The target is a putative translation initiation factor from Entamoeba.

Target sequence: MAESAELITNNDQLVEESTISGKGSFIVHFRIQQRNGRKCVTTITGIPERYDADLILKHFKRTFNCNGSLQKSKDGEVEFKLSGDQRKAASNFFLAEGILLPENIKIHGF

Starting nanobody, numbered sequentially along the chain: EVQLVESGGGVVQPGGSLRLSCVASRITSSIGAMAWYRQTPGNQRDWLATIFRSFIPNYADSVKGRFTVSRDNAKNTVYLQMNSLRPEDTALYYCRDLYYDYWGQGTLVTVSS

Every structure and outcome here is computed rather than measured, with each effect judged by comparing predicted interfaces.

## Round 1

What happens when the starting binder, our first reference, takes G32->A / F52->T / R53->K in CDR1 and CDR2?

Result: It ranks far worse, and the reference stays. Binder F52 rests against target E97 and I99, R53 hydrogen-bonds to E97 through its backbone, and G32 only grazes the target. The variant has no reliable pose. Losing the aromatic ring may hurt, but the substitutions cannot be judged separately.

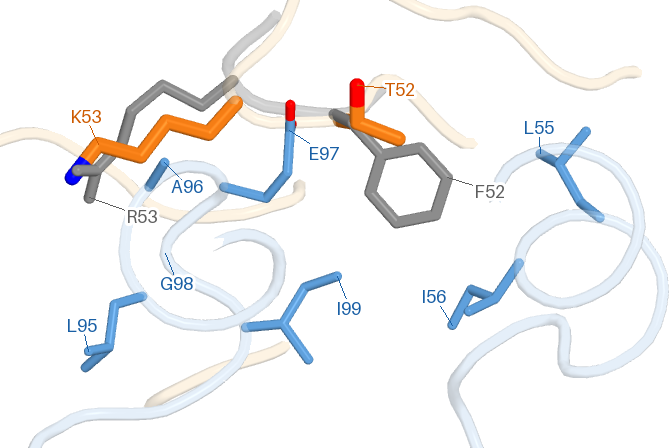
F52->T / R53->K laid onto the reference pose, with old side chains gray, new ones orange and target residues, including E97 and I99, blue. Here and below, any dashes link polar atoms that lie close in one sampled model; only those that persist from model to model count as bonds in the text.

## Round 2

How does R53->G / Y99->W / D101->H, spanning CDR2 and CDR3, compare?

Result: Predicted binding is much weaker, so nothing is kept. In the reference, binder D101 forms a salt bridge with target R50, and Y99 hydrogen-bonds to target N104. Histidine lacks the negative charge, tryptophan is bulkier, and glycine removes a side chain that lies against target E97. Any of these could matter, but the variant cannot be placed with confidence.

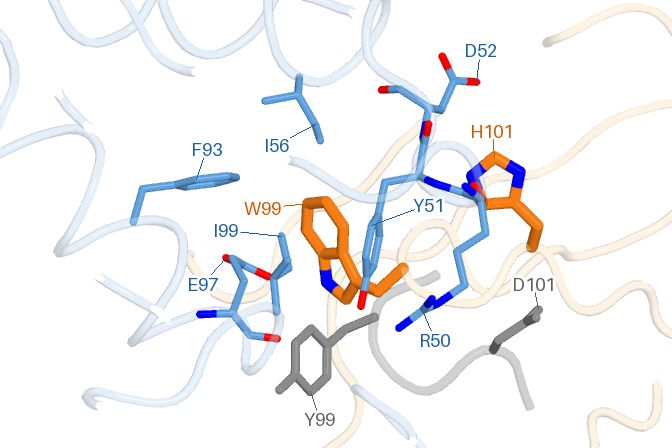
Y99->W / D101->H near target R50, Y51 and D52.

## Round 3

What about Y99->F alone, which removes just a hydroxyl from CDR3?

Result: The calculation strongly disfavors it. Binder Y99 packs against target F26, L101 and N104, and its side chain hydrogen-bonds to N104. Phenylalanine cannot make that bond, and no dependable pose emerges. An aromatic ring here may need a polar anchor to sit well. The reference is unchanged.

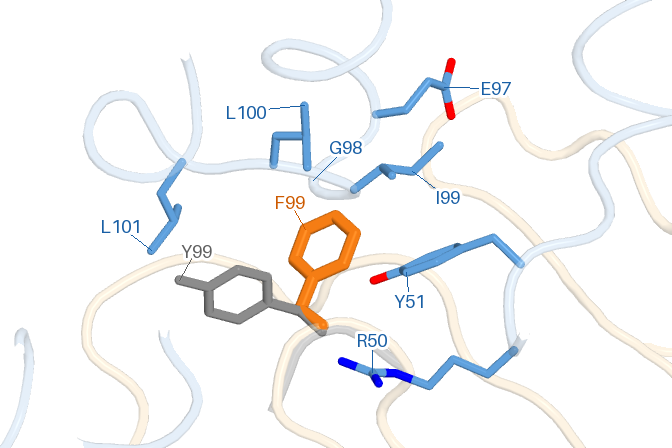
Y99->F laid onto the reference pose, near target R50, Y51 and L101.

## Round 4

Where does A33->S / R96->V / L98->F, in CDR1 and CDR3, land?

Result: It ranks far worse and is dropped. Binder R96 lies against target R50, while L98 contacts target Y51 and uses its backbone to bond to R50 and Y51. Binder A33 makes only slight contact. Shortening position 96 and enlarging 98 might disturb this patch, though the new pose is too uncertain to tell.

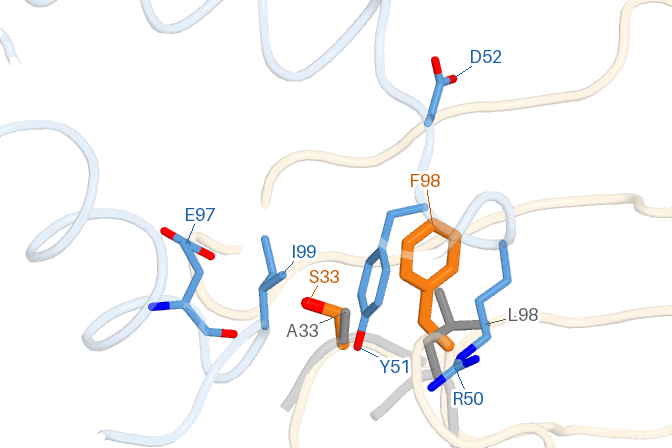
A33->S / L98->F laid onto the reference pose, beside target R50, Y51 and E97.

## Round 5

What does Y99->P do in CDR3?

Result: Predicted binding is much stronger, and this becomes the reference. Proline keeps contact with target L101 but gives up tyrosine's other interactions, including the bond to target N104. Elsewhere, binder R53 gains hydrogen bonds to the backbone of target L95 and A96, while binder R96 comes close to the like-charged target R50. The local contacts do not explain the gain. Proline restricts the backbone, so it may hold the loop in a suitable shape.

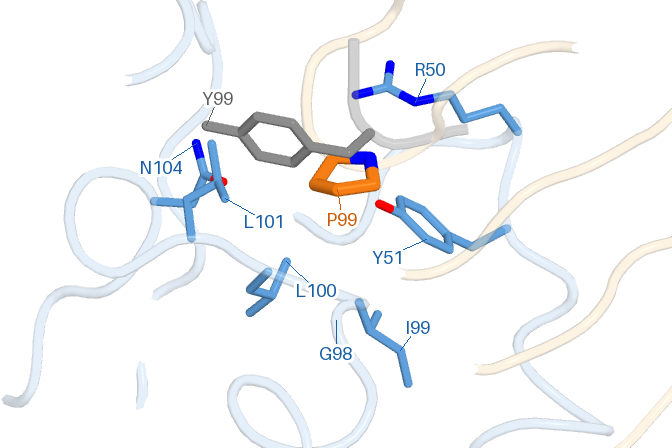
Y99->P among target R50, Y51, L101 and N104.

## Round 6

How does the binder respond to G32->K / R53->Y / S54->Y in CDR1 and CDR2?

Result: The set is predicted to impair binding severely, and the reference holds. Binder R53 reaches the backbone of target L95 and A96, and both R53 and S54 hydrogen-bond to target E97. Adjacent tyrosines could crowd this helix end, as could lysine in place of glycine, but there is no trustworthy pose to check.

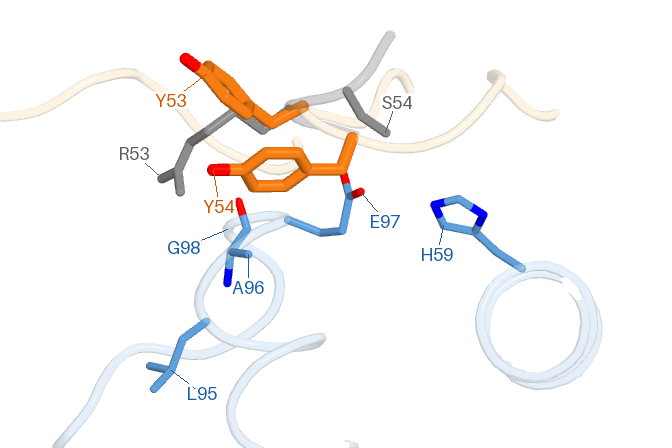
R53->Y / S54->Y laid onto the reference pose, by target L95, A96 and E97.

## Round 7

And G32->N / S54->Y / P99->S, with a substitution in each CDR?

Result: This ranks far worse and is discarded. Binder S54 gives up the small side chain that bonds to target E97, and P99, which touches target L101, becomes a more flexible serine. The variant's placement is unresolved. Tyrosine at 54 recurs from round 6, which raises suspicion without isolating it.

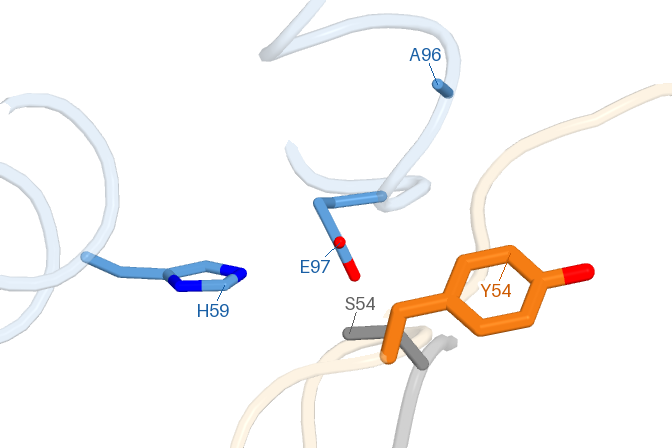
S54->Y laid onto the reference pose, near target H59, A96 and E97.

## Round 8

What follows from A33->P / S54->A / P57->A in CDR1 and CDR2?

Result: The calculation favors it, making it the new reference. Binder position 33 trades a backbone bond with target G98 for packing against target Y51, E97 and I99. Binder A54 loses serine's side-chain bond to E97 but retains the backbone one, and A57 just brushes target L55.

The pose shifts, bringing binder F52 onto target F93 and binder I56 onto target L55, while CDR3 loses packing on target L101. Better nonpolar packing may outweigh the lost bonds, though no single substitution can claim the credit.

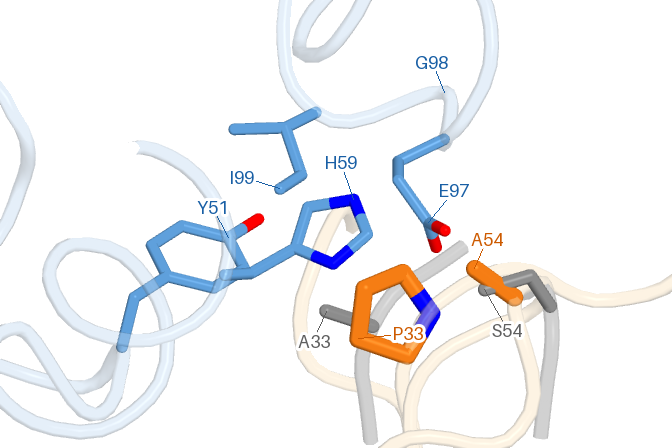
A33->P / S54->A with target Y51, E97, G98 and I99.

## Round 9

How does F52->Y / N58->S / R96->Y, in CDR2 and CDR3, fare?

Result: It ranks better and takes over as the reference. Binder Y52 still packs against target L55, I56, E97 and I99, leaves F93, and adds a hydrogen bond to the backbone of target D52. Binder S58 keeps asparagine's bond to D52 without its L55 contact. Binder Y96 only skims target R50, and CDR3 loses some backbone bonds.

The new hydroxyl bond and the removal of a positive charge beside R50 are both plausible benefits, but they arrive together.

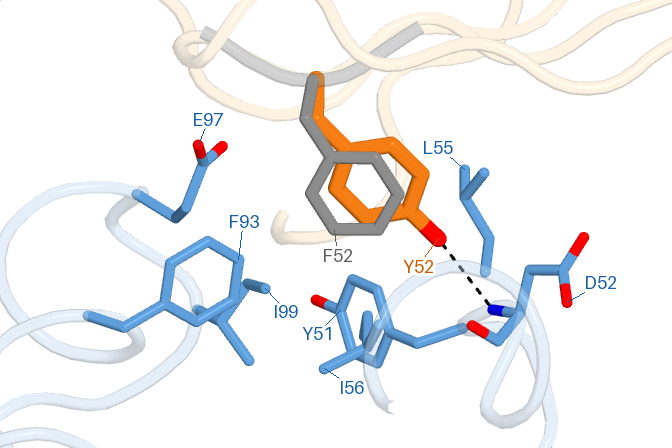
F52->Y among target D52, L55, I56 and I99.

## Round 10

What would you expect from T28->R / S58->N / P99->F, across all the CDRs?

Result: Predicted binding is far weaker, and the reference stands. Binder position 28 makes no lasting contact either way, and N58 keeps the bond to target D52 while touching L55. Binder F99 packs against target I99 and L101, replacing proline's backbone bond with target S21, and the pose moves. Losing proline's constraint is a possible cause.

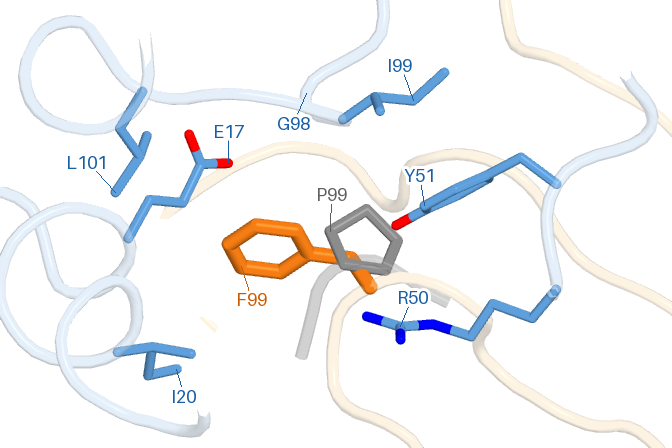
P99->F near target I20, I99 and L101.

## Round 11

What is the effect of R53->L alone in CDR2?

Result: It ranks worse, so arginine stays. Both residues lie against target E97 and bond to it through their backbone, so the contacts do not explain the difference. Arginine's positive charge may suit the acidic E97 better than a nonpolar side chain does.

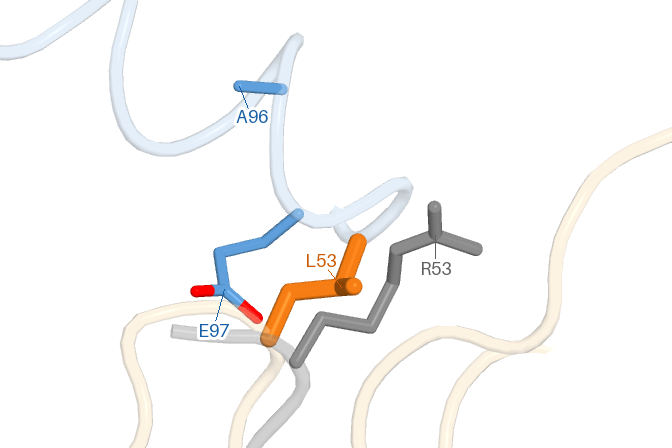
R53->L beside target A96 and E97.

## Round 12

How does P33->A / A54->S / Y100->T fare, restoring two starting residues and altering CDR3?

Result: It is heavily disfavored by the calculation and set aside. Binder A33 regains its backbone bond with target G98 and S54 its side-chain bond to target E97, but proline's packing against target Y51 and I99 disappears. Binder T100 loses tyrosine's contacts with target T19 and I20. The pose shifts, and binder Y52 loses its bond to target D52. The recovered hydrogen bonds apparently cannot make up for the altered fit.

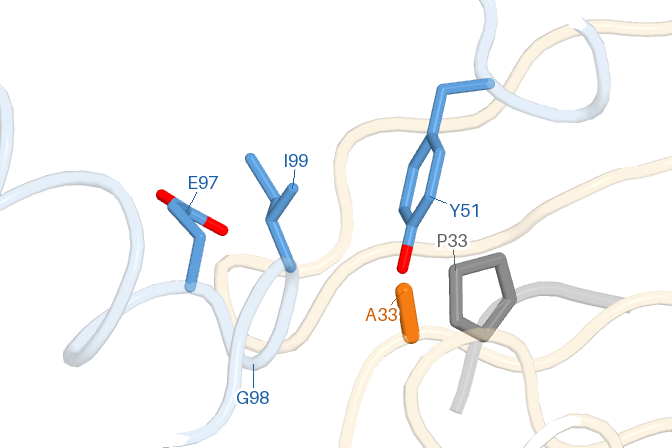
P33->A with target Y51, E97, G98 and I99.

## Round 13

What about T28->S / P33->A / R53->K in CDR1 and CDR2?

Result: The variant ranks far worse, leaving the reference in place. Binder S28 makes no steady contact, A33 again swaps packing for a bond to target G98, and K53 touches target E97 without arginine's backbone bond. In the shifted pose, binder S58 loses its bond to target D52. P33->A is shared with round 12, which suggests that the proline matters, although it is not isolated.

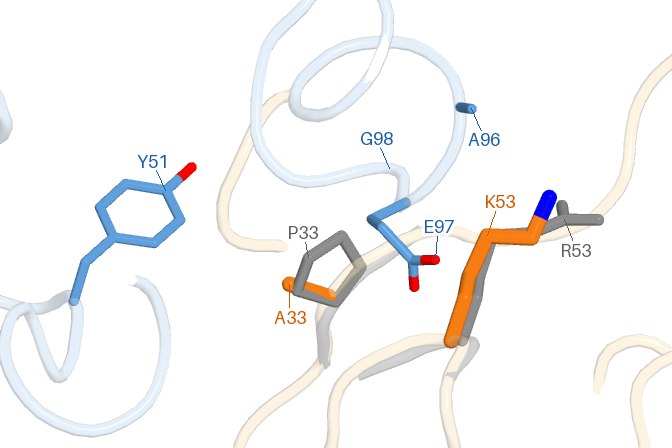
P33->A / R53->K near target Y51, E97 and G98, with the old binder laid onto the new pose.

## Round 14

Which way does S58->L, a nonpolar substitution in CDR2, move the prediction?

Result: It is predicted to impair binding greatly, and serine is retained. Leucine packs against target L55 but cannot supply serine's hydrogen bond to target D52. The binder repositions, with its F55 settling on target L55, I56 and H59 as its Y52 leaves target I56 and E97. The missing bond, the extra bulk, or both may be responsible.

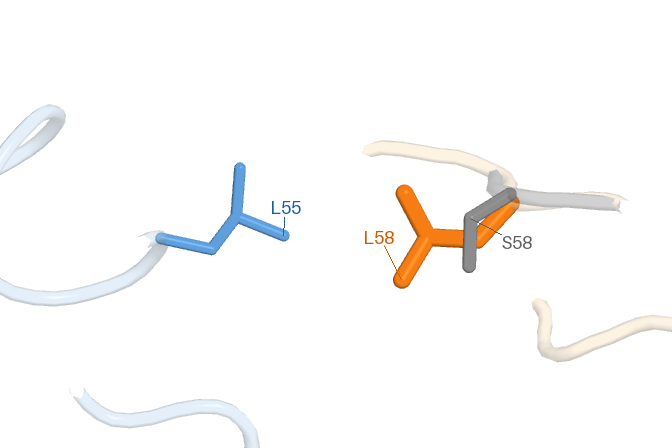
S58->L beside target L55, with the old binder laid onto the new pose.

## Round 15

What comes of A54->M / Y100->A / D101->T in CDR2 and CDR3?

Result: Much weaker binding is predicted, and none is carried forward. Binder M54 reaches target F93 but loses alanine's backbone bond to target E97 as the pose shifts. Binder positions 100 and 101 fall out of steady contact with target T19, I20 and S21. The long methionine may displace CDR2, though the CDR3 substitutions could contribute.

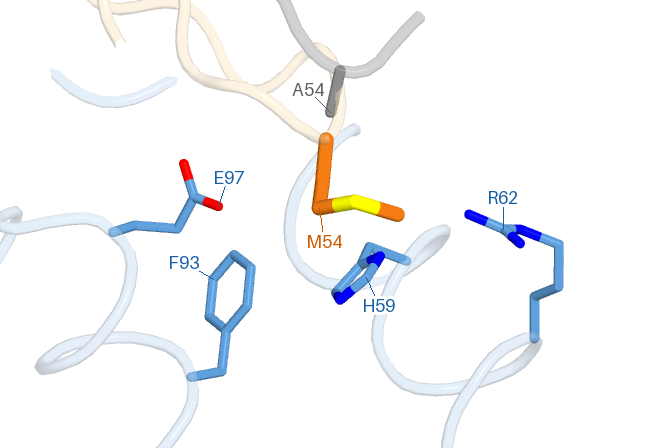
A54->M among target H59, R62, F93 and E97.

## Round 16

What does Y100->M do by itself in CDR3?

Result: It ranks about the same, so the reference remains. Methionine gives up tyrosine's packing against target T19 and I20, and binder P99 loses its backbone bond with target S21. These contacts therefore seem dispensable, which makes their loss a poor explanation for rounds 12 and 15.

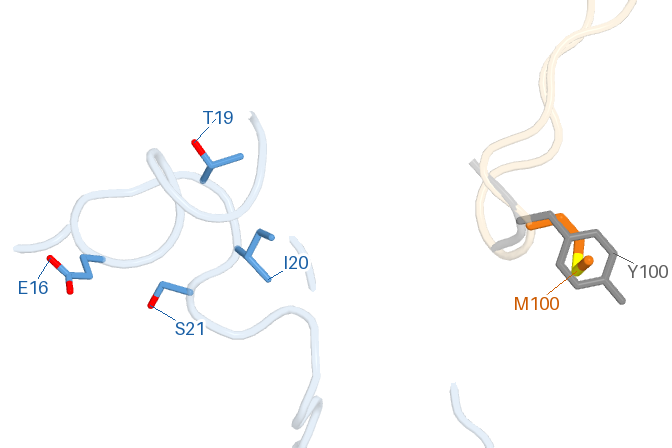
Y100->M near target T19, I20 and S21.

## Round 17

How does S58->H, placing a polar ring in CDR2, compare?

Result: The calculation disfavors it, and serine stays. Histidine lies against target D52 and L55 without hydrogen-bonding to D52. The pose shifts, and the backbone of binder P99 switches partners from target S21 to R50. As with leucine, added packing appears not to replace the bond to D52.

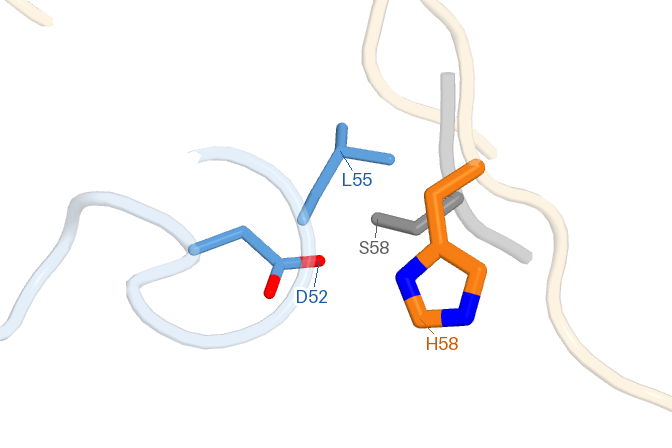
S58->H beside target D52 and L55.

## What does this target want?

The best design comes from round 9. It carries A33->P / F52->Y / S54->A / P57->A / N58->S / R96->Y / Y99->P, ranks far better than the start, and has a confidently predicted interface.

Final sequence: EVQLVESGGGVVQPGGSLRLSCVASRITSSIGPMAWYRQTPGNQRDWLATIYRAFIASYADSVKGRFTVSRDNAKNTVYLQMNSLRPEDTALYYCYDLPYDYWGQGTLVTVSS

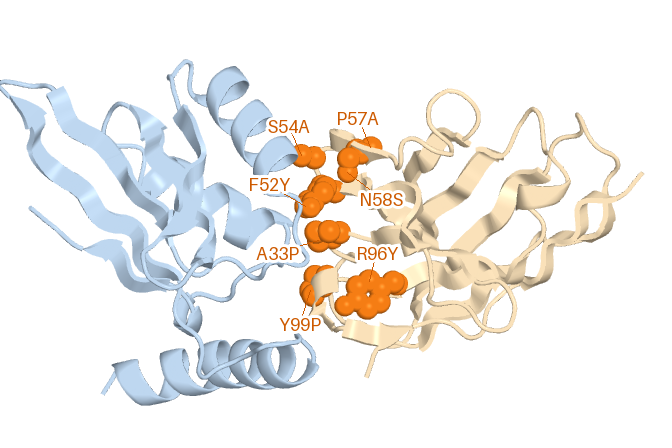
The final complex, with the target pale blue, the binder pale orange and side chains that differ from the start as orange spheres.

The predictions favor a binder that covers target Y51, L55, I56 and I99 with nonpolar surface while hydrogen-bonding to nearby D52 and E97. On the binder, that means proline at 33, tyrosine at 52 and isoleucine at 56 for packing, arginine at 53 and a small residue at 54 facing target E97, and a small hydrogen-bond donor at 58 for target D52. In CDR3, L98 holds target R50 and Y51, and proline at 99 gives the only gain traced to a single substitution. Position 100 tolerates methionine. The preferences at 33, 52 and 54 rest on combined substitutions, and position 56 is never varied.

The predictions argue against leucine at 53, leucine or histidine at 58, and phenylalanine at 99. Less directly, they also discourage bulk at 54 and a return to alanine at 33.